# Nanobody mutations against bovine METTL21A

The nanobody covered a helix and the adjoining strands and loops of bovine protein N-lysine methyltransferase METTL21A, a surface that mixes nonpolar and charged side chains. The structures were computed rather than measured, so every effect on binding is a prediction.

Target sequence: MALVPYTETAEMGLQRFHKPLATFSFANHTIQIRQDWKQLGVAAVVWDAAVVLATYLEMGTVELRGCSAVELGAGTGLVGIVAALLGAHVTITDRKVALEFLKSNVQANLPPHIQPKAVVKELTWGQNLGRFSPGEFDLILGADIIYLEETFTDLLQTLEHLCSNHSVVLLACRIRYERDYNFLAMLERQFTVSKVHYDSEKDVHIYKAQRRCLREDL

Starting nanobody: DVQLVESGGGLVQAGGSLRLSCAASGFTFSDYFMYWGRQAPGKGREWVSGIGLSGSIEAYASSVKGRFTISRDNAKNTLYLQMNNLKPEDTALYYCARAKFDSSGKLTADYWGQGTQVTVSS

Backbone model:
Amino acid sequence: MALVPYTETAEMGLQRFHKPLATFSFANHTIQIRQDWKQLGVAAVVWDAAVVLATYLEMGTVELRGCSAVELGAGTGLVGIVAALLGAHVTITDRKVALEFLKSNVQANLPPHIQPKAVVKELTWGQNLGRFSPGEFDLILGADIIYLEETFTDLLQTLEHLCSNHSVVLLACRIRYERDYNFLAMLERQFTVSKVHYDSEKDVHIYKAQRRCLREDL
Amino acid sequence: DVQLVESGGGLVQAGGSLRLSCAASGFTFSDYFMYWGRQAPGKGREWVSGIGLSGSIEAYASSVKGRFTISRDNAKNTLYLQMNNLKPEDTALYYCARAKFDSSGKLTADYWGQGTQVTVSS
Repeated sequence: MALVPYTETAEMGLQRFHKPLATFSFANHTIQIRQDWKQLGVAAVVWDAAVVLATYLEMGTVELRGCSAVELGAGTGLVGIVAALLGAHVTITDRKVALEFLKSNVQANLPPHIQPKAVVKELTWGQNLGRFSPGEFDLILGADIIYLEETFTDLLQTLEHLCSNHSVVLLACRIRYERDYNFLAMLERQFTVSKVHYDSEKDVHIYKAQRRCLREDL
Repeated sequence: DVQLVESGGGLVQAGGSLRLSCAASGFTFSDYFMYWGRQAPGKGREWVSGIGLSGSIEAYASSVKGRFTISRDNAKNTLYLQMNNLKPEDTALYYCARAKFDSSGKLTADYWGQGTQVTVSS
């Protein structure tokens, strides 16, 4: 999940991240997300990109009922929770250090009959990808996961492994620096990429990516 | 031979607008990522904006975001930069560049034009 160094962006908005609970209304549910900036930093707070992606899913542009989804770099779990409430079977993932915090938010915000549709699992990008079958997921979700250049190759490898020709990737992000654009350029080499949404107030784009059809040569 | 020829620069008052064009020839334009960059007097080159192969992906430096819009027309082999609400600090030589991934996997500009001057008076 969120790998943004604390010092670059967090100091500009720290006050909202010090609240122990952030409250949202999605899918006719009140969602209360626990935040823990002090101990877990960027992985334990709700970023604007997650709110924009959750809002986009709620709009109904993507059919989630019966959909198999995975969330990469889930952080607090907001997007995965909303996807589950909207009917998806969701695998919600982050690195091991974030999993207990993520599980607590997921369990606290899903009704008992929805809880079996959401499972929290470890996924460190580029590592142990054989634990997940290619094409296992119809939808791959990522909010604010494009910000650390050192992770870009591993993230791309993860997306290449997880996606079939019919899988759809939705990435919500801000593009603030040339390096952020460079990941989207890396992605465009292997995927068809288009911008499907823009929230001008939060300056968040949502990109849709799909693997190109099988190539006939290398 | 590869050519990138910028045009549309000039003198404009603060708050005004300009549209830059970059005519490309000598290569398959749609195969290349494209940048706009600028160089202010006494400073190094600064990346301003980039655009993907189809024009679906675009990005901006924070200093120009919300004011500048990059676009491309692959049928005309032309890159554009619409610059609105210009400020004196936008004064610079503006140049387009093409880029591709190098052998190490890094996106790198491998050719750029000579540029067009933009001067914004206060």

A script chose the mutations, and each step applied them to the parent sequence, meaning the best design so far. Numbering is sequential along each chain and follows no antibody scheme.

## Step 1: glutamate 58 to glutamine, leucine 107 to methionine

The binder's Glu58, in CDR2, formed a salt bridge with target Lys195, and Leu107, in CDR3, rested against target Tyr181. In the modelling, the pair appeared to compromise binding. No reliable binding position emerged. Removing the charge or making the nonpolar contact more flexible could each have been responsible.

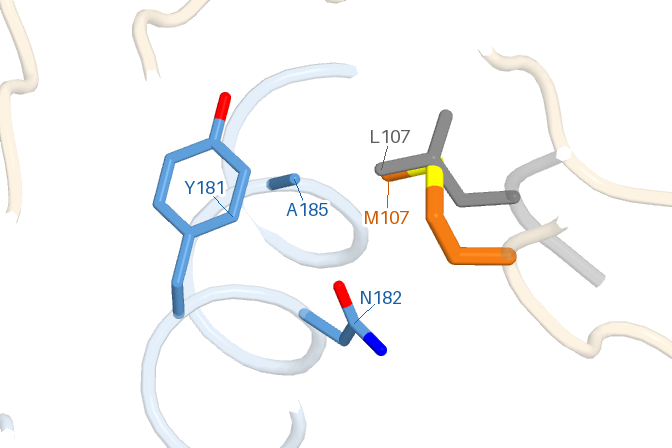
Leucine 107 to methionine, with the old side chain gray, the new one orange, and target Tyr181, Asn182 and Ala185 blue. In every panel, a dashed line is a polar contact in that particular model; some don't hold up in repeat predictions, and the text doesn't count them.

## Step 2: serine 56 to phenylalanine, glutamate 58 to tryptophan

In CDR2, Ser56 grazed target Val193, Ser194, Lys195 and Tyr207, while Glu58 paired with Lys195. Predicted recognition of the target was poorer than in the parent sequence. The variant could not be placed with confidence, perhaps because the two rings crowded the target's strands or because the salt bridge was removed.

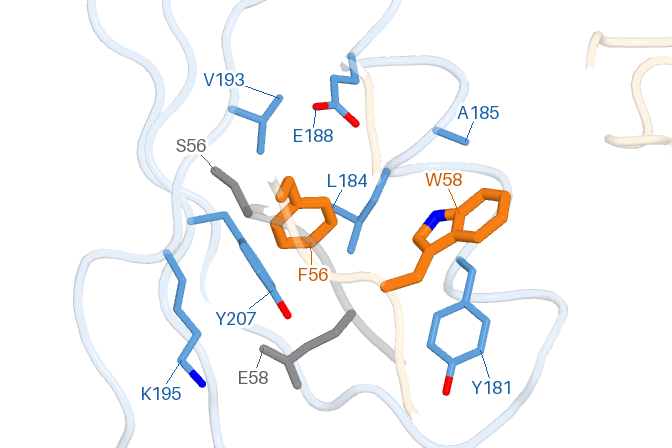
Serine 56 to phenylalanine and glutamate 58 to tryptophan, with target Tyr181, Val193, Lys195 and Tyr207.

## Step 3: tyrosine 35 to alanine, isoleucine 57 to arginine

Tyr35, in CDR1, hydrogen-bonded to target Glu178 and leaned on Tyr181. Ile57, in CDR2, nestled among target Tyr181, Leu184, Glu188 and Val193. The predicted effect was weaker binding. The complex was too uncertain to read, but losing a ring and putting a charge into a largely nonpolar patch were both plausible costs.

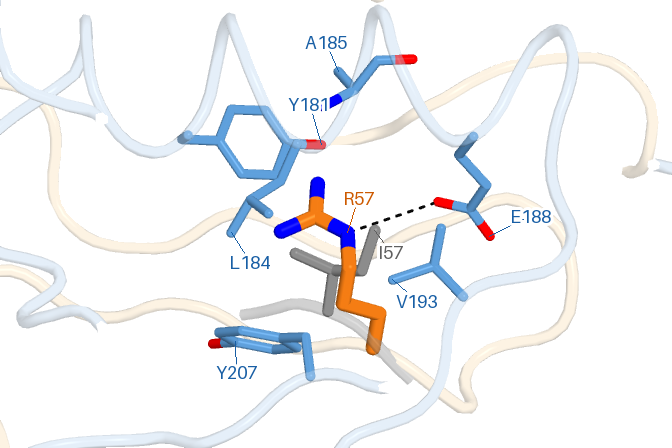
Isoleucine 57 to arginine, with target Tyr181, Leu184, Glu188 and Val193.

## Step 4: glutamate 58 to aspartate

This mutation shortened the binder's acidic partner for target Lys195. Computed binding strength seemed level with the parent sequence, which was retained. Asp58 preserved the salt bridge, suggesting that either length of acid could serve.

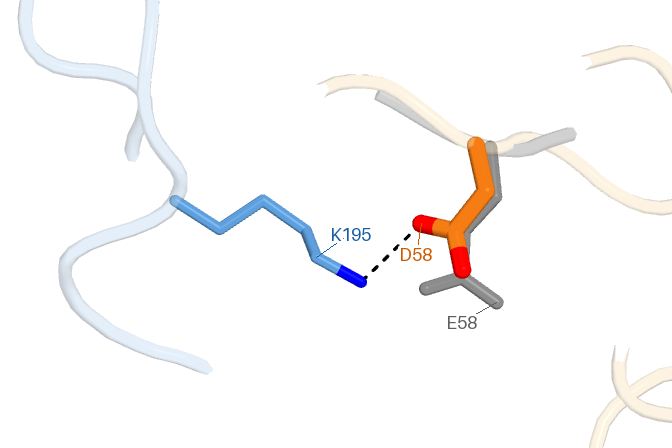
Glutamate 58 to aspartate, with target Lys195.

## Step 5: serine 54 to arginine

Ser54, in CDR2, hydrogen-bonded to target Glu188. In the prediction, the mutation appeared neutral, and it was not kept. Arg54 formed a salt bridge with Glu188 and a hydrogen bond to its backbone, but also lay against target Arg212. Repulsion between the arginines may have offset the attraction.

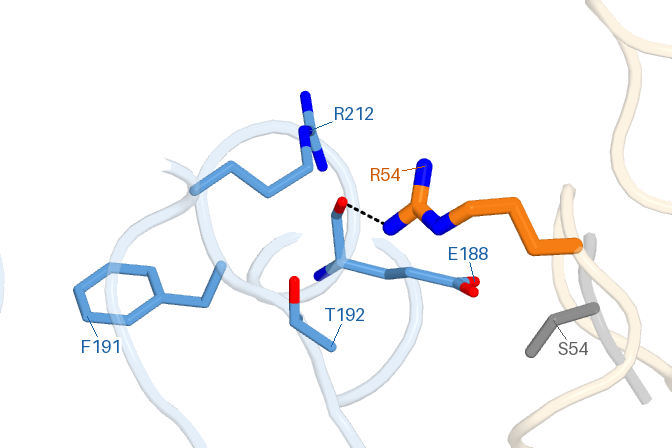
Serine 54 to arginine, with target Glu188 and Arg212.

## Step 6: leucine 53 to proline

Leu53, in CDR2, lay against target Glu188 and hydrogen-bonded to it through the backbone. Modelled recognition improved over the parent sequence, and the proline was carried forward.

Pro53 only brushed Glu188, whose hydrogen bond with binder Ser54 gave way to one with Ser56. The binder's Phe33 and Trp47 gained contact with target Tyr181. Proline restricts the backbone, so it may have favored a loop shape that seated these rings better.

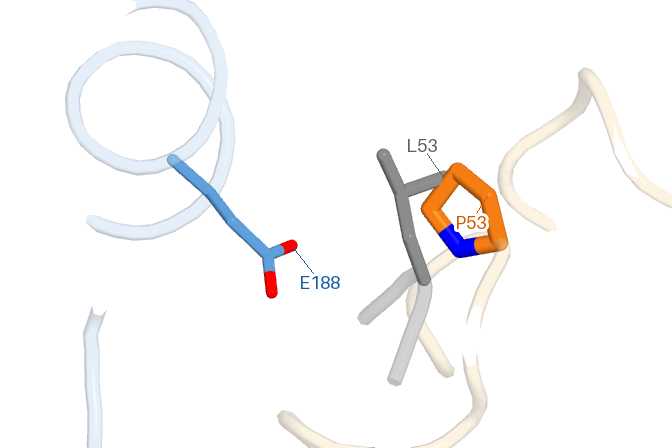
Leucine 53 to proline, with target Glu188.

## Step 7: glutamate 58 to threonine, serine 103 to glycine

The binder's Glu58 now only skimmed target Tyr181 and Lys195, and Ser103, in CDR3, had no lasting contact. The expected effect was much weaker binding. No dependable complex emerged, and the faint original contacts did not explain so large a loss.

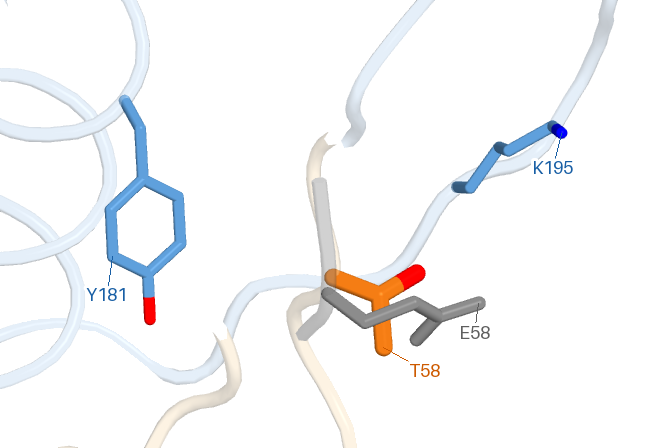
Glutamate 58 to threonine, with target Tyr181 and Lys195.

## Step 8: proline 53 to threonine, isoleucine 57 to asparagine

The binder's Pro53 lightly touched target Glu188. Ile57 sat against target Tyr181, Glu188 and Val193, with a backbone hydrogen bond to Tyr181. Predicted binding strength seemed lower than for the parent sequence.

Thr53 made no stable contact. Asn57 kept the backbone bond and hydrogen-bonded to Glu188, but lost the packing against Tyr181 and Val193. Reduced nonpolar contact or a looser loop could have accounted for the decline.

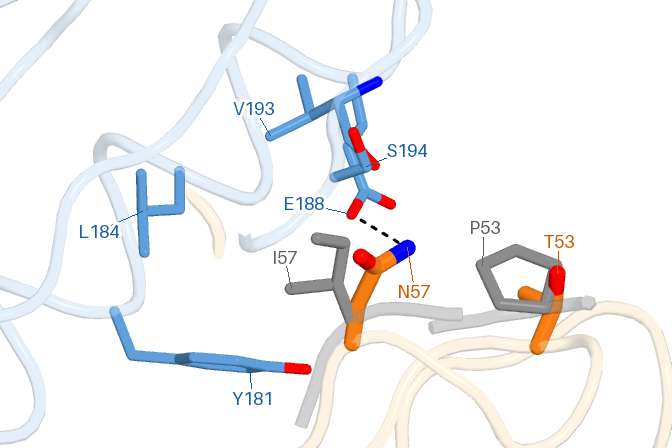
Isoleucine 57 to asparagine and proline 53 to threonine, with target Tyr181, Glu188 and Val193.

## Step 9: phenylalanine 33 to valine, glycine 105 to isoleucine

Phe33, in CDR1, covered target Tyr181 and Ala185, while Gly105, in CDR3, grazed target Met186. As modelled, the pair appeared neutral, and the parent sequence stood. Val33 still reached Tyr181, and Ile105 only brushed target Met186 and Arg189. A smaller nonpolar residue thus seemed tolerable at position 33, at least in this pairing.

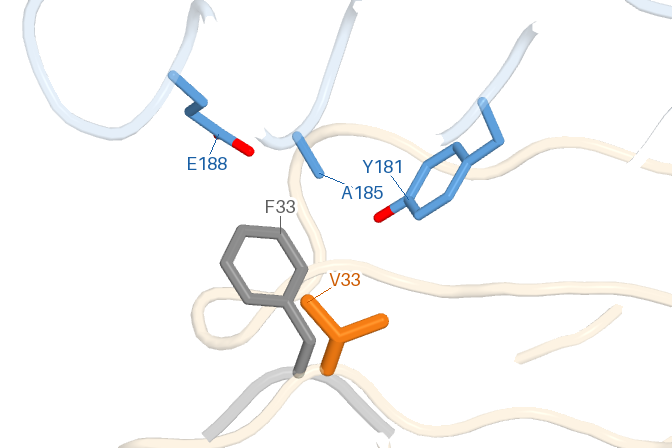
Phenylalanine 33 to valine, with target Tyr181, Ala185 and Glu188.

## Step 10: isoleucine 57 to phenylalanine, glycine 105 to valine

The binder's Ile57 fitted against target Tyr181, Glu188 and Val193, and Gly105 just reached target Met186. Computed recognition was far poorer than in the parent sequence. The variant had no convincing placement. Since position 105 had accepted isoleucine in step 9, an oversized ring at 57 was the likelier cause, though it was not tested alone.

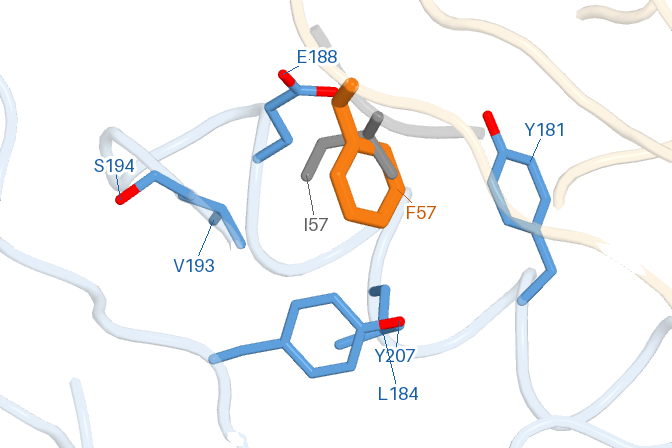
Isoleucine 57 to phenylalanine, with target Tyr181, Leu184, Glu188 and Val193.

## Step 11: serine 54 to arginine, threonine 108 to serine

The binder's Ser54 had only marginal contact with target Glu188, and Thr108, in CDR3, had no consistent partner. The predicted effect was slightly stronger binding, and both mutations were kept.

Arg54 lay along Glu188 and formed a salt bridge with it, still near target Arg212, while Ser108 grazed target Glu178. Unlike in step 5, arginine replaced a serine that made no hydrogen bond to the target, which may have improved the trade. Ser108 could also have contributed.

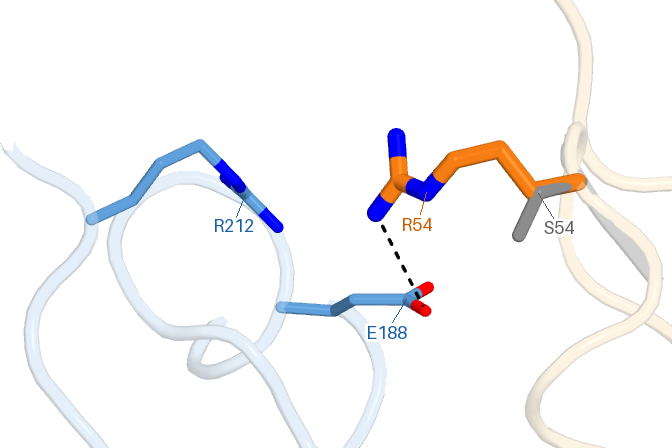
Serine 54 to arginine, with target Glu188 and Arg212.

## Step 12: alanine 99 to asparagine, serine 103 to glycine

Neither CDR3 residue touched the target consistently. Modelled binding strength seemed level with the parent sequence, and neither mutation was adopted.

Asn99 just reached target Tyr181, and Gly103 found no partner. The backbones of binder Met34 and Ile51 gained hydrogen bonds to Tyr181, while binder Tyr35 lost its hold on target Glu178 and Tyr181. These shifts may have cancelled out.

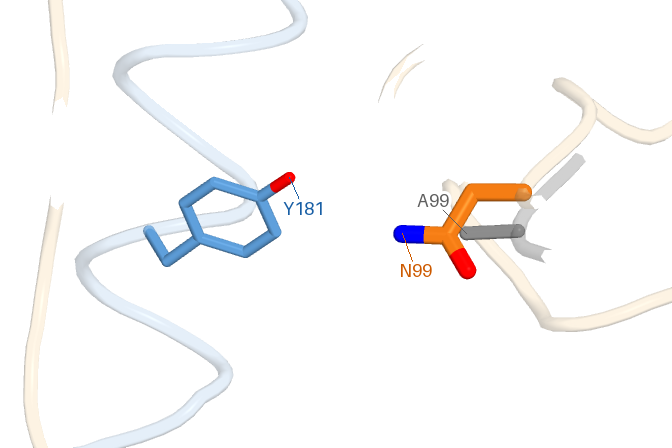
Alanine 99 to asparagine, with target Tyr181.

## Step 13: alanine 99 to asparagine, alanine 109 to valine

Both CDR3 alanines lacked stable contact with the target. In the prediction, the pair appeared to boost binding greatly, and it joined the parent sequence.

Asn99 both hydrogen-bonded to and pressed against target Tyr181. The backbone of binder Met34 also bonded to Tyr181, and that of Ser62 to the backbone of target Arg176, although binder Tyr35 and Gly52 lost contacts. Val109 had no regular target partner. Given step 12, valine may have shaped CDR3 to position Asn99, or Gly103 may have masked a benefit there. Neither mutation was tested alone.

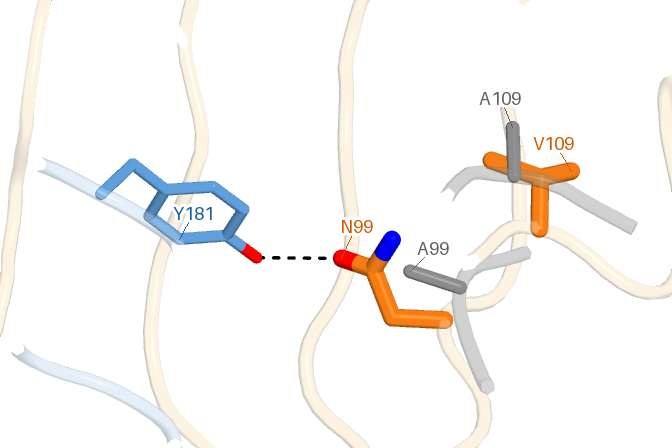
Alanine 99 to asparagine and alanine 109 to valine, with target Tyr181.

## Step 14: tyrosine 35 to histidine, glycine 105 to aspartate

The binder's Tyr35 rested on target Glu178, and Gly105 skimmed target Met186 and Arg189. Predicted recognition was poorer than in the parent sequence.

Asp105 formed a salt bridge with Arg189, and His35 met target Tyr181 instead of Glu178. Binder Met34 lost its bond to Tyr181, and Trp47 its contact with target Tyr177. This rearrangement may have outweighed the new charge pair.

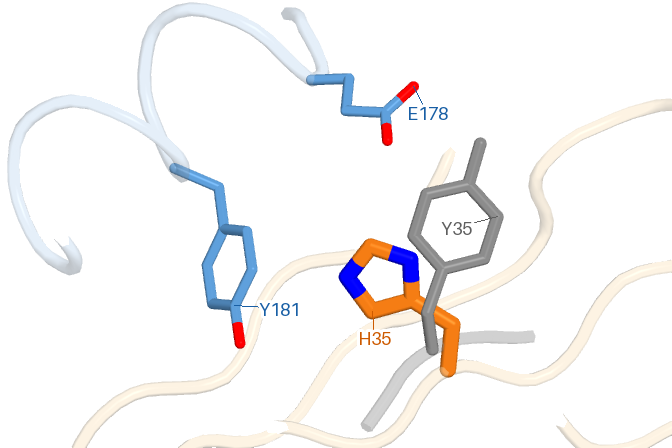
Tyrosine 35 to histidine, with target Glu178 and Tyr181.

## Step 15: isoleucine 57 to asparagine

The binder's Ile57 lay against target Leu184, Glu188 and Val193. The expected effect was much weaker binding. No trustworthy arrangement was found. Asparagine is polar and not much smaller than isoleucine, so this single mutation suggested that the patch needed a nonpolar partner.

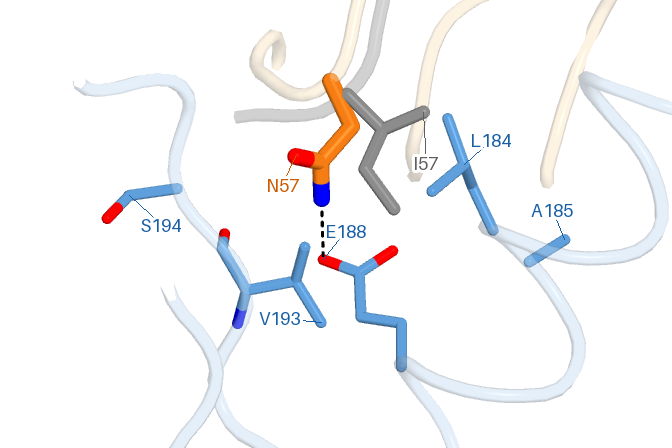
Isoleucine 57 to asparagine, with target Leu184, Glu188 and Val193.

## The resulting design

The best design came from step 13. It carried leucine 53 to proline, serine 54 to arginine, alanine 99 to asparagine, threonine 108 to serine and alanine 109 to valine. Its predicted binding was far better than that of the starting nanobody, with moderate confidence in the interface.

Final sequence: DVQLVESGGGLVQAGGSLRLSCAASGFTFSDYFMYWGRQAPGKGREWVSGIGPRGSIEAYASSVKGRFTISRDNAKNTLYLQMNNLKPEDTALYYCARNKFDSSGKLSVDYWGQGTQVTVSS

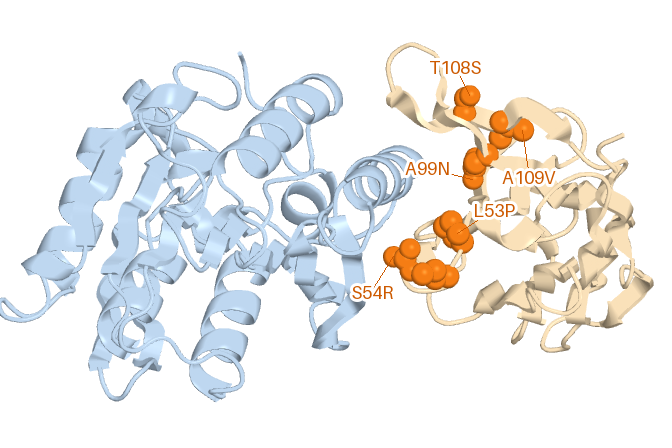
The final complex, with the target pale blue, the binder pale orange and the mutated side chains as orange spheres.

## What the target wants from a binder

The predictions favored surrounding target Tyr181 with nonpolar side chains at binder positions 33, 47, 59 and 107, plus hydrogen bonds from the Met34 backbone and Asn99. That asparagine gave a gain only when paired with Val109. Farther out, binder Phe101 covered target Ala185, Met186 and Arg189, and framework Lys65 paired with target Asp203.

In CDR2, the models favored proline at 53 and the branched, nonpolar isoleucine at 57, facing target Leu184 and Val193. Arginine at 54 offered at most a small benefit opposite target Glu188, and either acid was acceptable at 58.

The predictions argued against polar, charged or aromatic replacements for binder Ile57. Removing the acid at 58 or replacing Tyr35 also looked unfavorable, although those mutations always came with another. An added salt bridge did not guarantee better predicted binding, so the safer course was to preserve the packing around target Tyr181 and Val193.